The surface that the binder covered on UPF0145 protein C9439_00700 ran from a pair of helices across to the neighbouring β-strands. Much of it was hydrophobic, with arginines along its margins. The binder was an 84-residue minibinder with three helices: the first lay between the target's helices and strands, while the second and third met one helix and the loop after it. All structures and effects on binding described here came from computational prediction, not from experiment.

Target sequence: MYITNRETLEDEEIEEELGLVRGNTIRARNLARDITQALRNLVGGELKAYTELMAEAREEAIERMEEEAREKGADAIVNVRFMTSMVASGGAEILAYGTAVKTESKSREQ

Starting binder: QLYKYKNMKEFIADLRLLLDFLKIYLEEKENSDDDDDDDDEIEDIKYVIEALEKFIEKYGGEDIDDGENFLKIFQKFLKKFFNQ

Predicted structure:
Amino acid sequence: MYITNRETLEDEEIEEELGLVRGNTIRARNLARDITQALRNLVGGELKAYTELMAEAREEAIERMEEEAREKGADAIVNVRFMTSMVASGGAEILAYGTAVKTESKSREQ
Amino acid sequence: QLYKYKNMKEFIADLRLLLDFLKIYLEEKENSDDDDDDDDEIEDIKYVIEALEKFIEKYGGEDIDDGENFLKIFQKFLKKFFNQ
Repeated sequence: MYITNRETLEDEEIEEELGLVRGNTIRARNLARDITQALRNLVGGELKAYTELMAEAREEAIERMEEEAREKGADAIVNVRFMTSMVASGGAEILAYGTAVKTESKSREQ
Repeated sequence: QLYKYKNMKEFIADLRLLLDFLKIYLEEKENSDDDDDDDDEIEDIKYVIEALEKFIEKYGGEDIDDGENFLKIFQKFLKKFFNQ
């Protein structure tokens, strides 16, 4: 499934908007501690631990968002953004959201 | 690729996401009734929040679009801020 933070796709036209889809991280409670430790423990090195932890969190949120989009019959998700929200069960989460769409291939004449 | 930063503005947006996440988590943690043993974690989170806020204040208006250069800037800033 095509996923982008842009409103448009290069090789496809948006045929139909199927609505908002969302997904959240699974392990938001440990993320704050792990990110904090990664940033505090920089020694002669790289931000690899930080970038990996953030990438994992976003990927988990995207996977859940993608599941909702598949249920709607989407071909792609556009305008993908992330936000943080408070969860009633006592934590913070990273939320991915975007617009699920059906697409059609752009015709090329040459 | 949704996770790769094209410029400093996208990187700052991700840091604001992280900053909001840490502030919400810290508020939840401080409202918890049984976590006195986590004072060092709370102080570490507060210190990281301060570092992120200072970084955003210093670089939030800059227009740097050199791929990996802003990650090096961020790393250097954090090492100086944390004395590492």

The first variant was L2R, in the binder's opening loop, where the leucine only grazed target N5 and I62. It ranked about level with the starting design and was not kept. The arginine formed a salt bridge with target E59, but a few contacts elsewhere disappeared, and an ion pair on a mobile end was probably worth little.

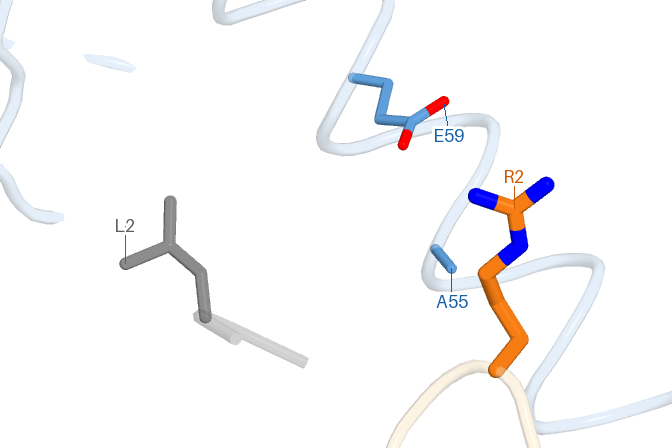
L2R near target A55 and E59, with the old binder overlaid on the new pose; in close-ups the old side chain is gray, the new one orange and target residues blue. These views use one predicted model apiece and draw its polar contacts as dashes; the text goes by what most predictions agree on, which may be fewer bonds.

L2N+L18T+F21Y+L71M followed. In the binder's first helix, L18 lay against target I35, Y50 and M54, and F21 sat among target L31, A32, T84, A92 and I94. Binder L2 was peripheral, and L71, in the third helix, brushed target L47. The modelled interface improved, making this the best design so far. Binder T18 hydrogen-bonded to target Y50, Y21 kept most of the ring's contacts and added a backbone hydrogen bond with target T84, and M71 settled against target L47. Binder N2 made no lasting contact. Polar bonds added within hydrophobic packing may have helped, but no replacement could be credited alone.

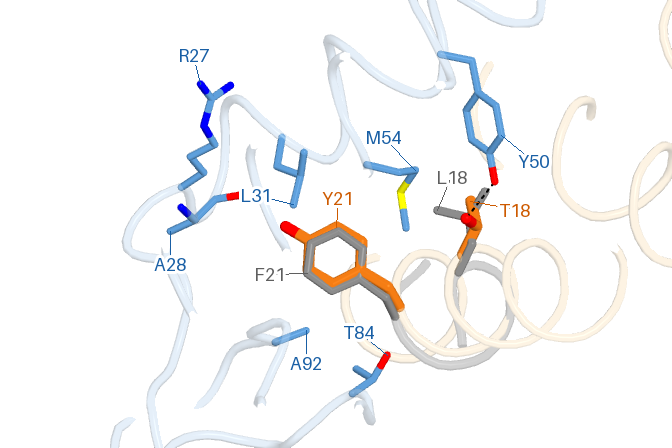
F21Y and L18T among target L31, Y50, M54, T84 and A92.

T18L+K29D+F82Y altered the threonine bonded to target Y50, a lysine close to the like charge of target R29, and a third-helix phenylalanine resting on target R40. Predicted affinity was far lower, and no reliable pose emerged. The cause was unclear, since the starting design had accommodated leucine at position 18 and aspartate might have been expected to suit a nearby arginine.

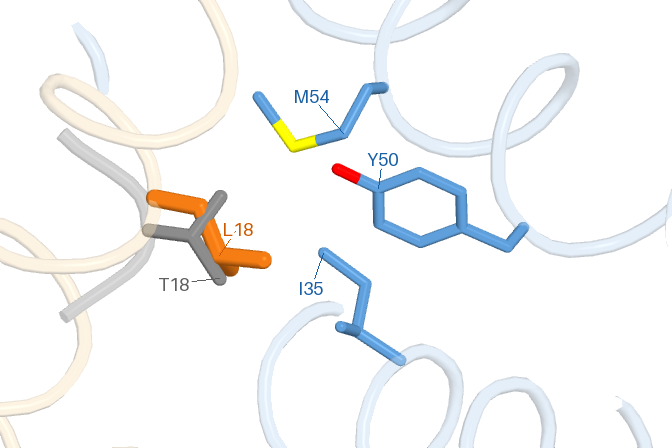
T18L beside target I35, Y50 and M54.

In L17K+Y25P+D36E+E41G, binder L17 had nestled against target M54, F82, M83 and I94, and binder Y25 against target R29 and A32. Binder E41 had paired with target R33, while D36 lay in a loop without steady contact. The variant ranked far lower and could not be placed with confidence. A charge in a hydrophobic site, or proline and glycine within helices, could each have been responsible.

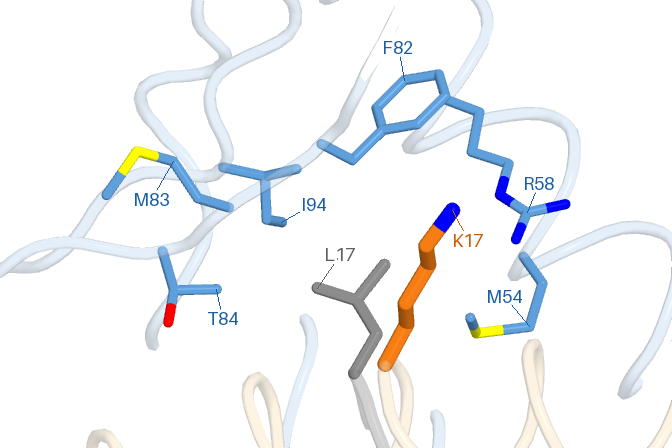
L17K near target M54, F82, M83 and I94.

I24W replaced a first-helix isoleucine that touched target T84, M86 and A92. The result was expected to be a weaker binder. Tryptophan still reached target T84 and M86 but lost A92, suggesting that the broad ring fitted this strand surface less closely than a compact branched chain.

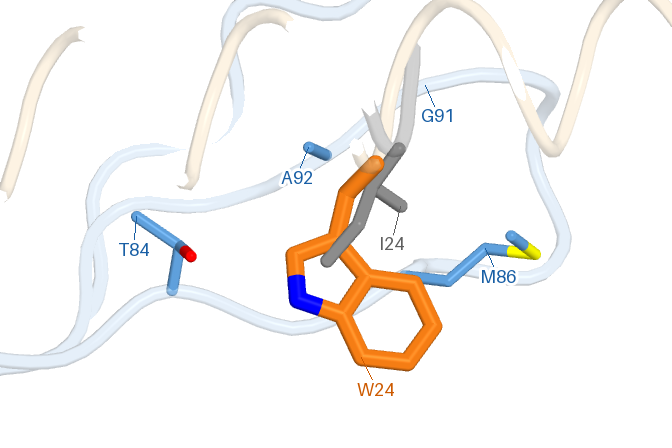
I24W against target T84, M86, G91 and A92.

D20H+M71Q+F74I involved an aspartate that skimmed target T84 and two third-helix residues: M71, on target L47, and F74, on target L39 and L47. The modelled interface deteriorated severely, leaving no dependable pose. Making one partner of these leucines polar and shrinking the other may have weakened the patch, though the histidine could not be excluded.

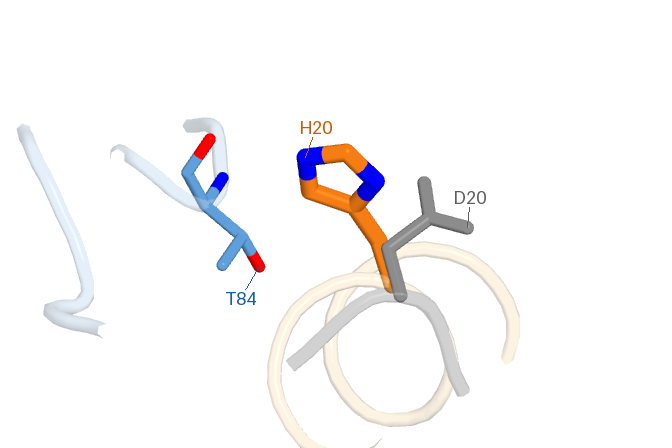
D20H near target T84, with the variant overlaid on the earlier design's pose.

Y21W enlarged the binder ring that lay between target L31 and A32 on the helix and T84, A92 and I94 on the strands. This variant ranked lower. Tryptophan reached target R27 but gave up A32 and the hydrogen bond with T84, and the binder's second helix lost contacts too. The site apparently suited a single ring better than a fused pair.

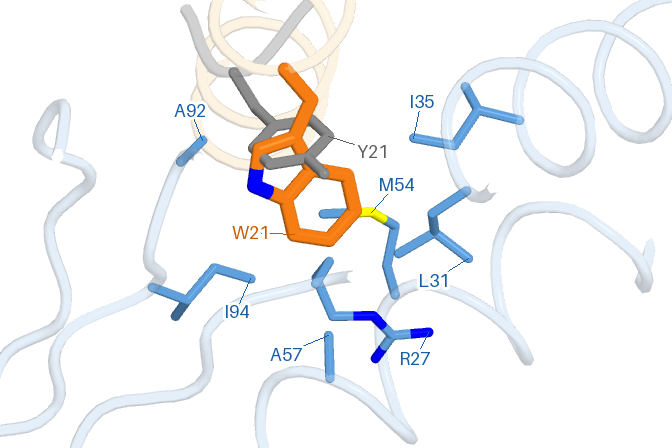
Y21W among target R27, L31, I35, A92 and I94.

With L15Y, a first-helix leucine leaning on target Y50 became aromatic. Predicted affinity was lower. The tyrosine touched the same target residue and found no new partner, while binder E28 lost target G91. The contacts did not clearly explain the decline.

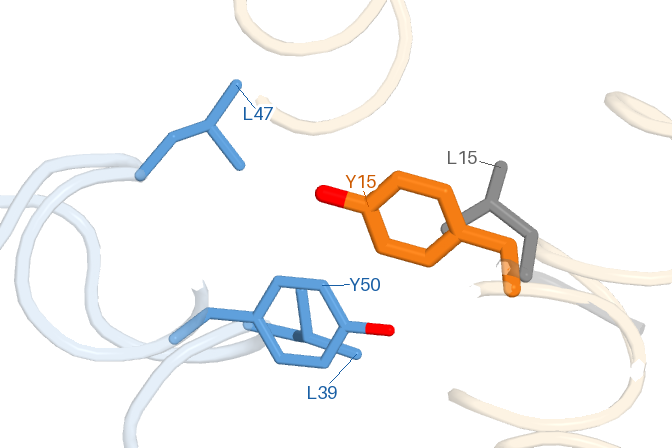
L15Y near target L39, L47 and Y50.

K79I changed a third-helix lysine in glancing contact with target L42 and G44. The ranking hardly moved, and the replacement was left behind. Isoleucine likewise only grazed target L42, so the position was probably too remote for a hydrophobic group to help. Binder Y21 lost its hydrogen bond with target T84, at no evident cost.

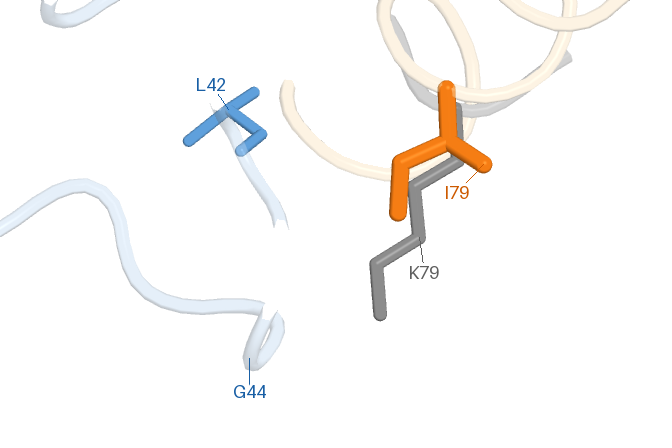
K79I beside target L42 and G44.

D14S+D38F+E41A removed three acidic side chains. Binder D14 had formed a salt bridge with target R58 and binder E41 another with target R33, whereas the loop residue D38 had no regular partner. A much weaker binder was predicted, with no trustworthy pose. Losing both ion pairs was a plausible cause, although their effects could not be separated from that of the added phenylalanine.

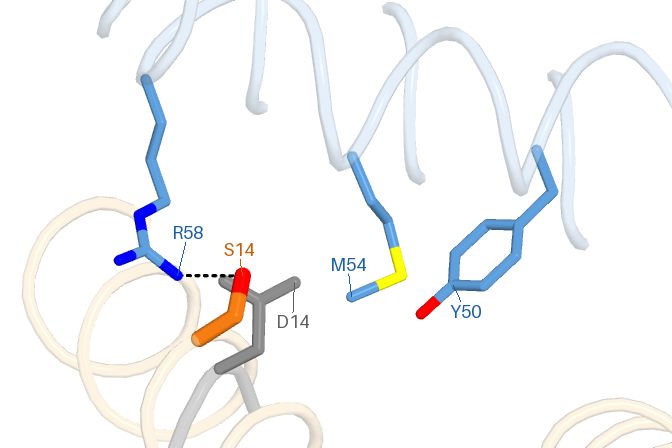
D14S near target Y50, M54 and R58.

Y25M exchanged a first-helix tyrosine that rested on target R29 and A32. The variant ranked higher and became the best design so far. Methionine kept target A32 and reached G91 and A92, while binder Y21 gained target I35, although some contacts elsewhere were lost. A slim, flexible chain probably followed the surface of these small residues better than a rigid ring.

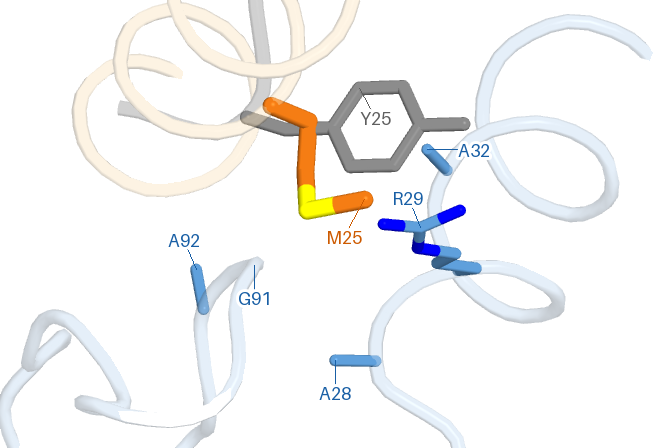
Y25M among target R29, A32, G91 and A92.

Q75I concerned a third-helix glutamine that hydrogen-bonded to the backbone of target L42 and touched L42 and L47. Predicted affinity was higher, and the replacement was carried forward. Isoleucine lay along target L42, G45, E46 and L47, and binder F11 and F74 also came against target L47. Broader nonpolar cover of this leucine-rich loop seemed to outweigh the lost hydrogen bond.

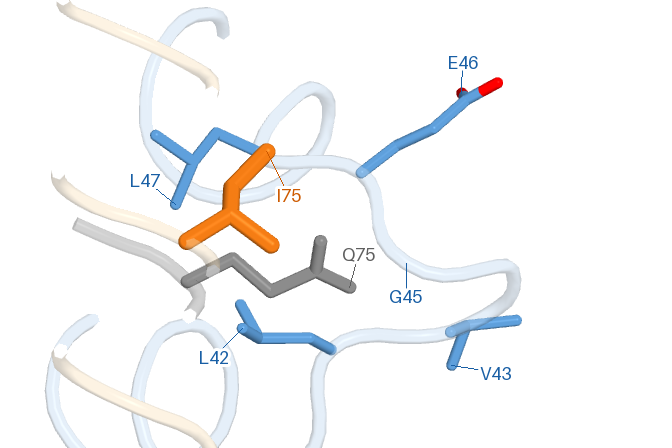
Q75I along target L42, G45, E46 and L47.

In D20N+I24V+I45R+F82L, binder D20 had touched target T84, and binder I24 target M86 and A92. Binder I45, in the second helix, had grazed target T36, and binder F82 had rested on target R40. The variant ranked far lower, and its placement was uncertain. It trimmed two packing side chains and shifted charge toward positive opposite an arginine-bearing surface, either of which might have hurt.

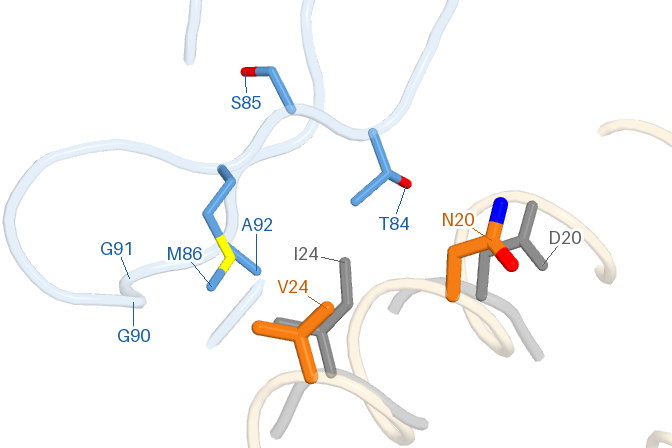
I24V and D20N near target T84, M86 and A92.

L78H put a polar ring in place of a third-helix leucine that met target L39 and L42. The modelled interface deteriorated. Histidine hydrogen-bonded to the backbone of target L39 and R40, but it no longer packed against L39, and binder I75 lost target E46 and L47. The new bonds apparently did not repay the disturbed hydrophobic contact.

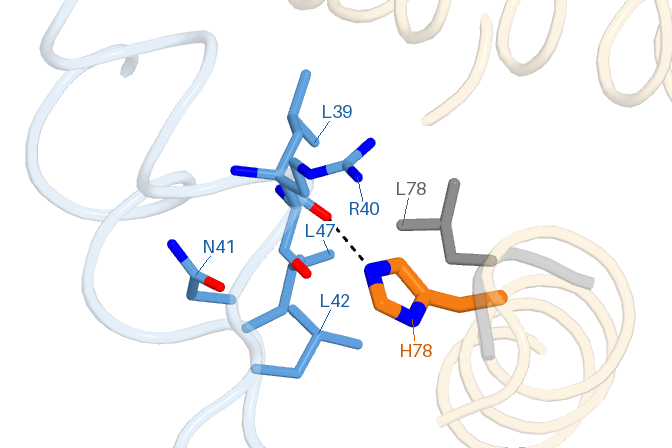
L78H beside target L39, R40 and L42.

L17S+M25F+Y47E+M71F touched every binder helix. Binder L17 had occupied the site formed by target M54, F82, M83 and I94, and binder M25 had covered target A32, G91 and A92. Binder Y47 had brushed target R40, and M71 had rested on target L47. This was expected to be a far weaker binder. Serine merely grazed target T84, and binder F25 lay on target R29 and A32, as tyrosine once had. Binder F71 kept target L47, and binder E47 gained a salt bridge with target R40. The vacated leucine site was the likeliest cause, though it was not tested alone.

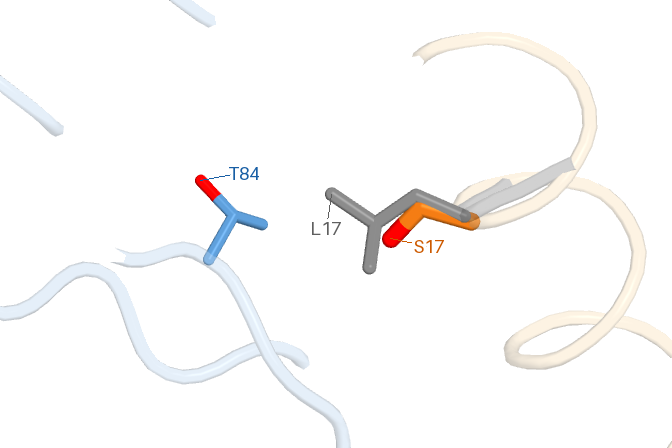
L17S near target T84, with the old binder overlaid on the new pose.

L78D returned to the binder leucine that contacted target L39 and L42. Predicted affinity was much lower, and no credible pose was found. A carboxylate would be costly to strip of water between leucines, and together with the histidine result this pointed to a need for a nonpolar side chain.

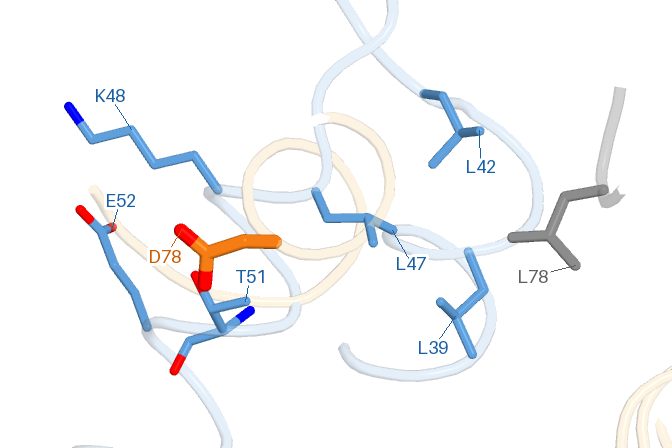
L78D near target L39, L42 and L47, with the variant overlaid on the earlier design's pose.

T18S took a methyl group from the binder threonine that touched target I35 and Y50 and hydrogen-bonded to the latter. It ranked lower. Serine preserved the hydrogen bond but lost the packing against both residues, suggesting that the methyl group mattered and a hydroxyl alone was insufficient.

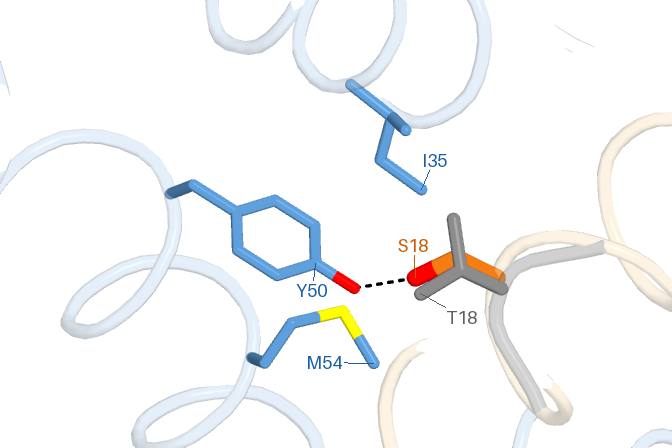
T18S beside target I35, Y50 and M54.

E28I replaced a first-helix glutamate lying against target G90. Predicted affinity was essentially unchanged, and the best design so far stood. Isoleucine extended the contact to target M86 and G91, but this edge may have been too exposed for extra packing to count.

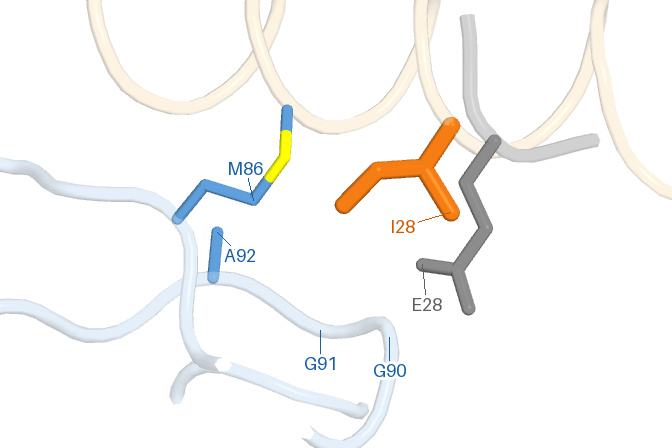
E28I near target M86, G90 and G91.

K4Y+M8P+I45Q changed two residues near the binder's N-terminus, neither in steady contact with the target, and the second-helix isoleucine that skimmed target T36. The modelled interface improved, and the variant was kept. Binder Y4 and P8 stayed clear of the target, and Q45 only brushed target A32 and T36, while binder E41 regained an earlier salt bridge with target R33. The replacements' own contacts did not explain the gain, which may have been indirect.

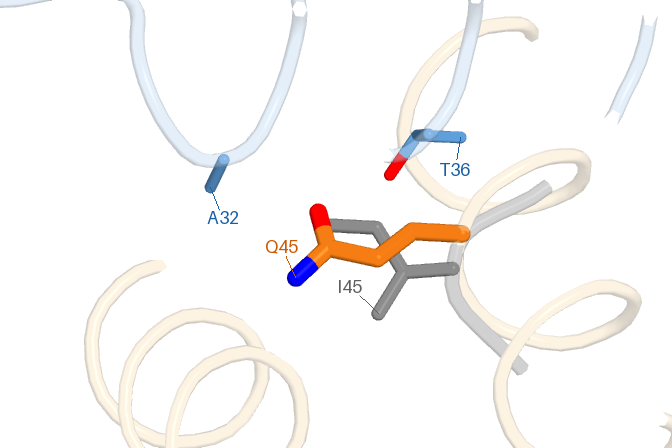
I45Q beside target A32 and T36.

That variant was the best overall and ranked far higher than the start, with a confidently modelled interface. It carried L2N+K4Y+M8P+L18T+F21Y+Y25M+I45Q+L71M+Q75I.

Final binder: QNYYYKNPKEFIADLRLTLDYLKIMLEEKENSDDDDDDDDEIEDQKYVIEALEKFIEKYGGEDIDDGENFMKIFIKFLKKFFNQ

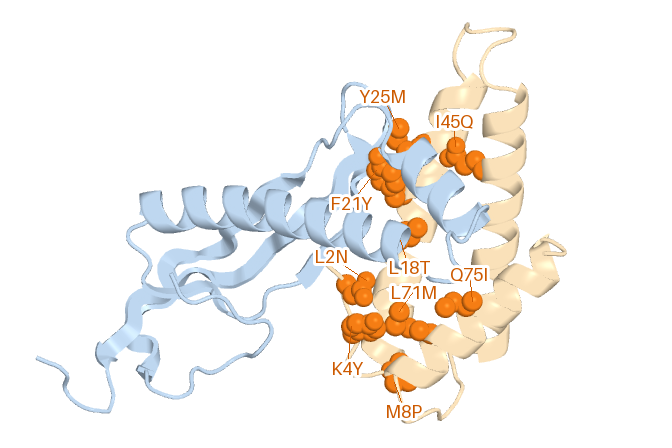
The final complex, with the target pale blue, the binder pale orange and side chains that differ from the start as orange spheres.

The predictions favored a closely fitted, largely hydrophobic first helix. Its best combination had leucine at binder position 17 against target M54, F82, M83 and I94, threonine at 18 both packing and hydrogen-bonding with target Y50, and a single aromatic ring at 21 between the target's helix and strands. Isoleucine at 24 and methionine at 25 covered the area around target A92. On the third helix, the predictions favored nonpolar residues at binder positions 71, 74, 75 and 78 over target L39, L42 and L47, with the clearest evidence at 75 and 78. Binder D14, E41 and D44 paired with target R58, R33 and R40, respectively, although their individual worth was untested.

The predictions went against tryptophan at binder position 21 or 24, tyrosine at 15, serine at 18, and histidine or aspartate at 78. Both variants with a polar residue at 17 also ranked far lower, though each carried other replacements. Extra contacts at the rim, from binder position 2 or 28, brought no predicted gain, and new hydrogen bonds or salt bridges did not make up for lost hydrophobic packing.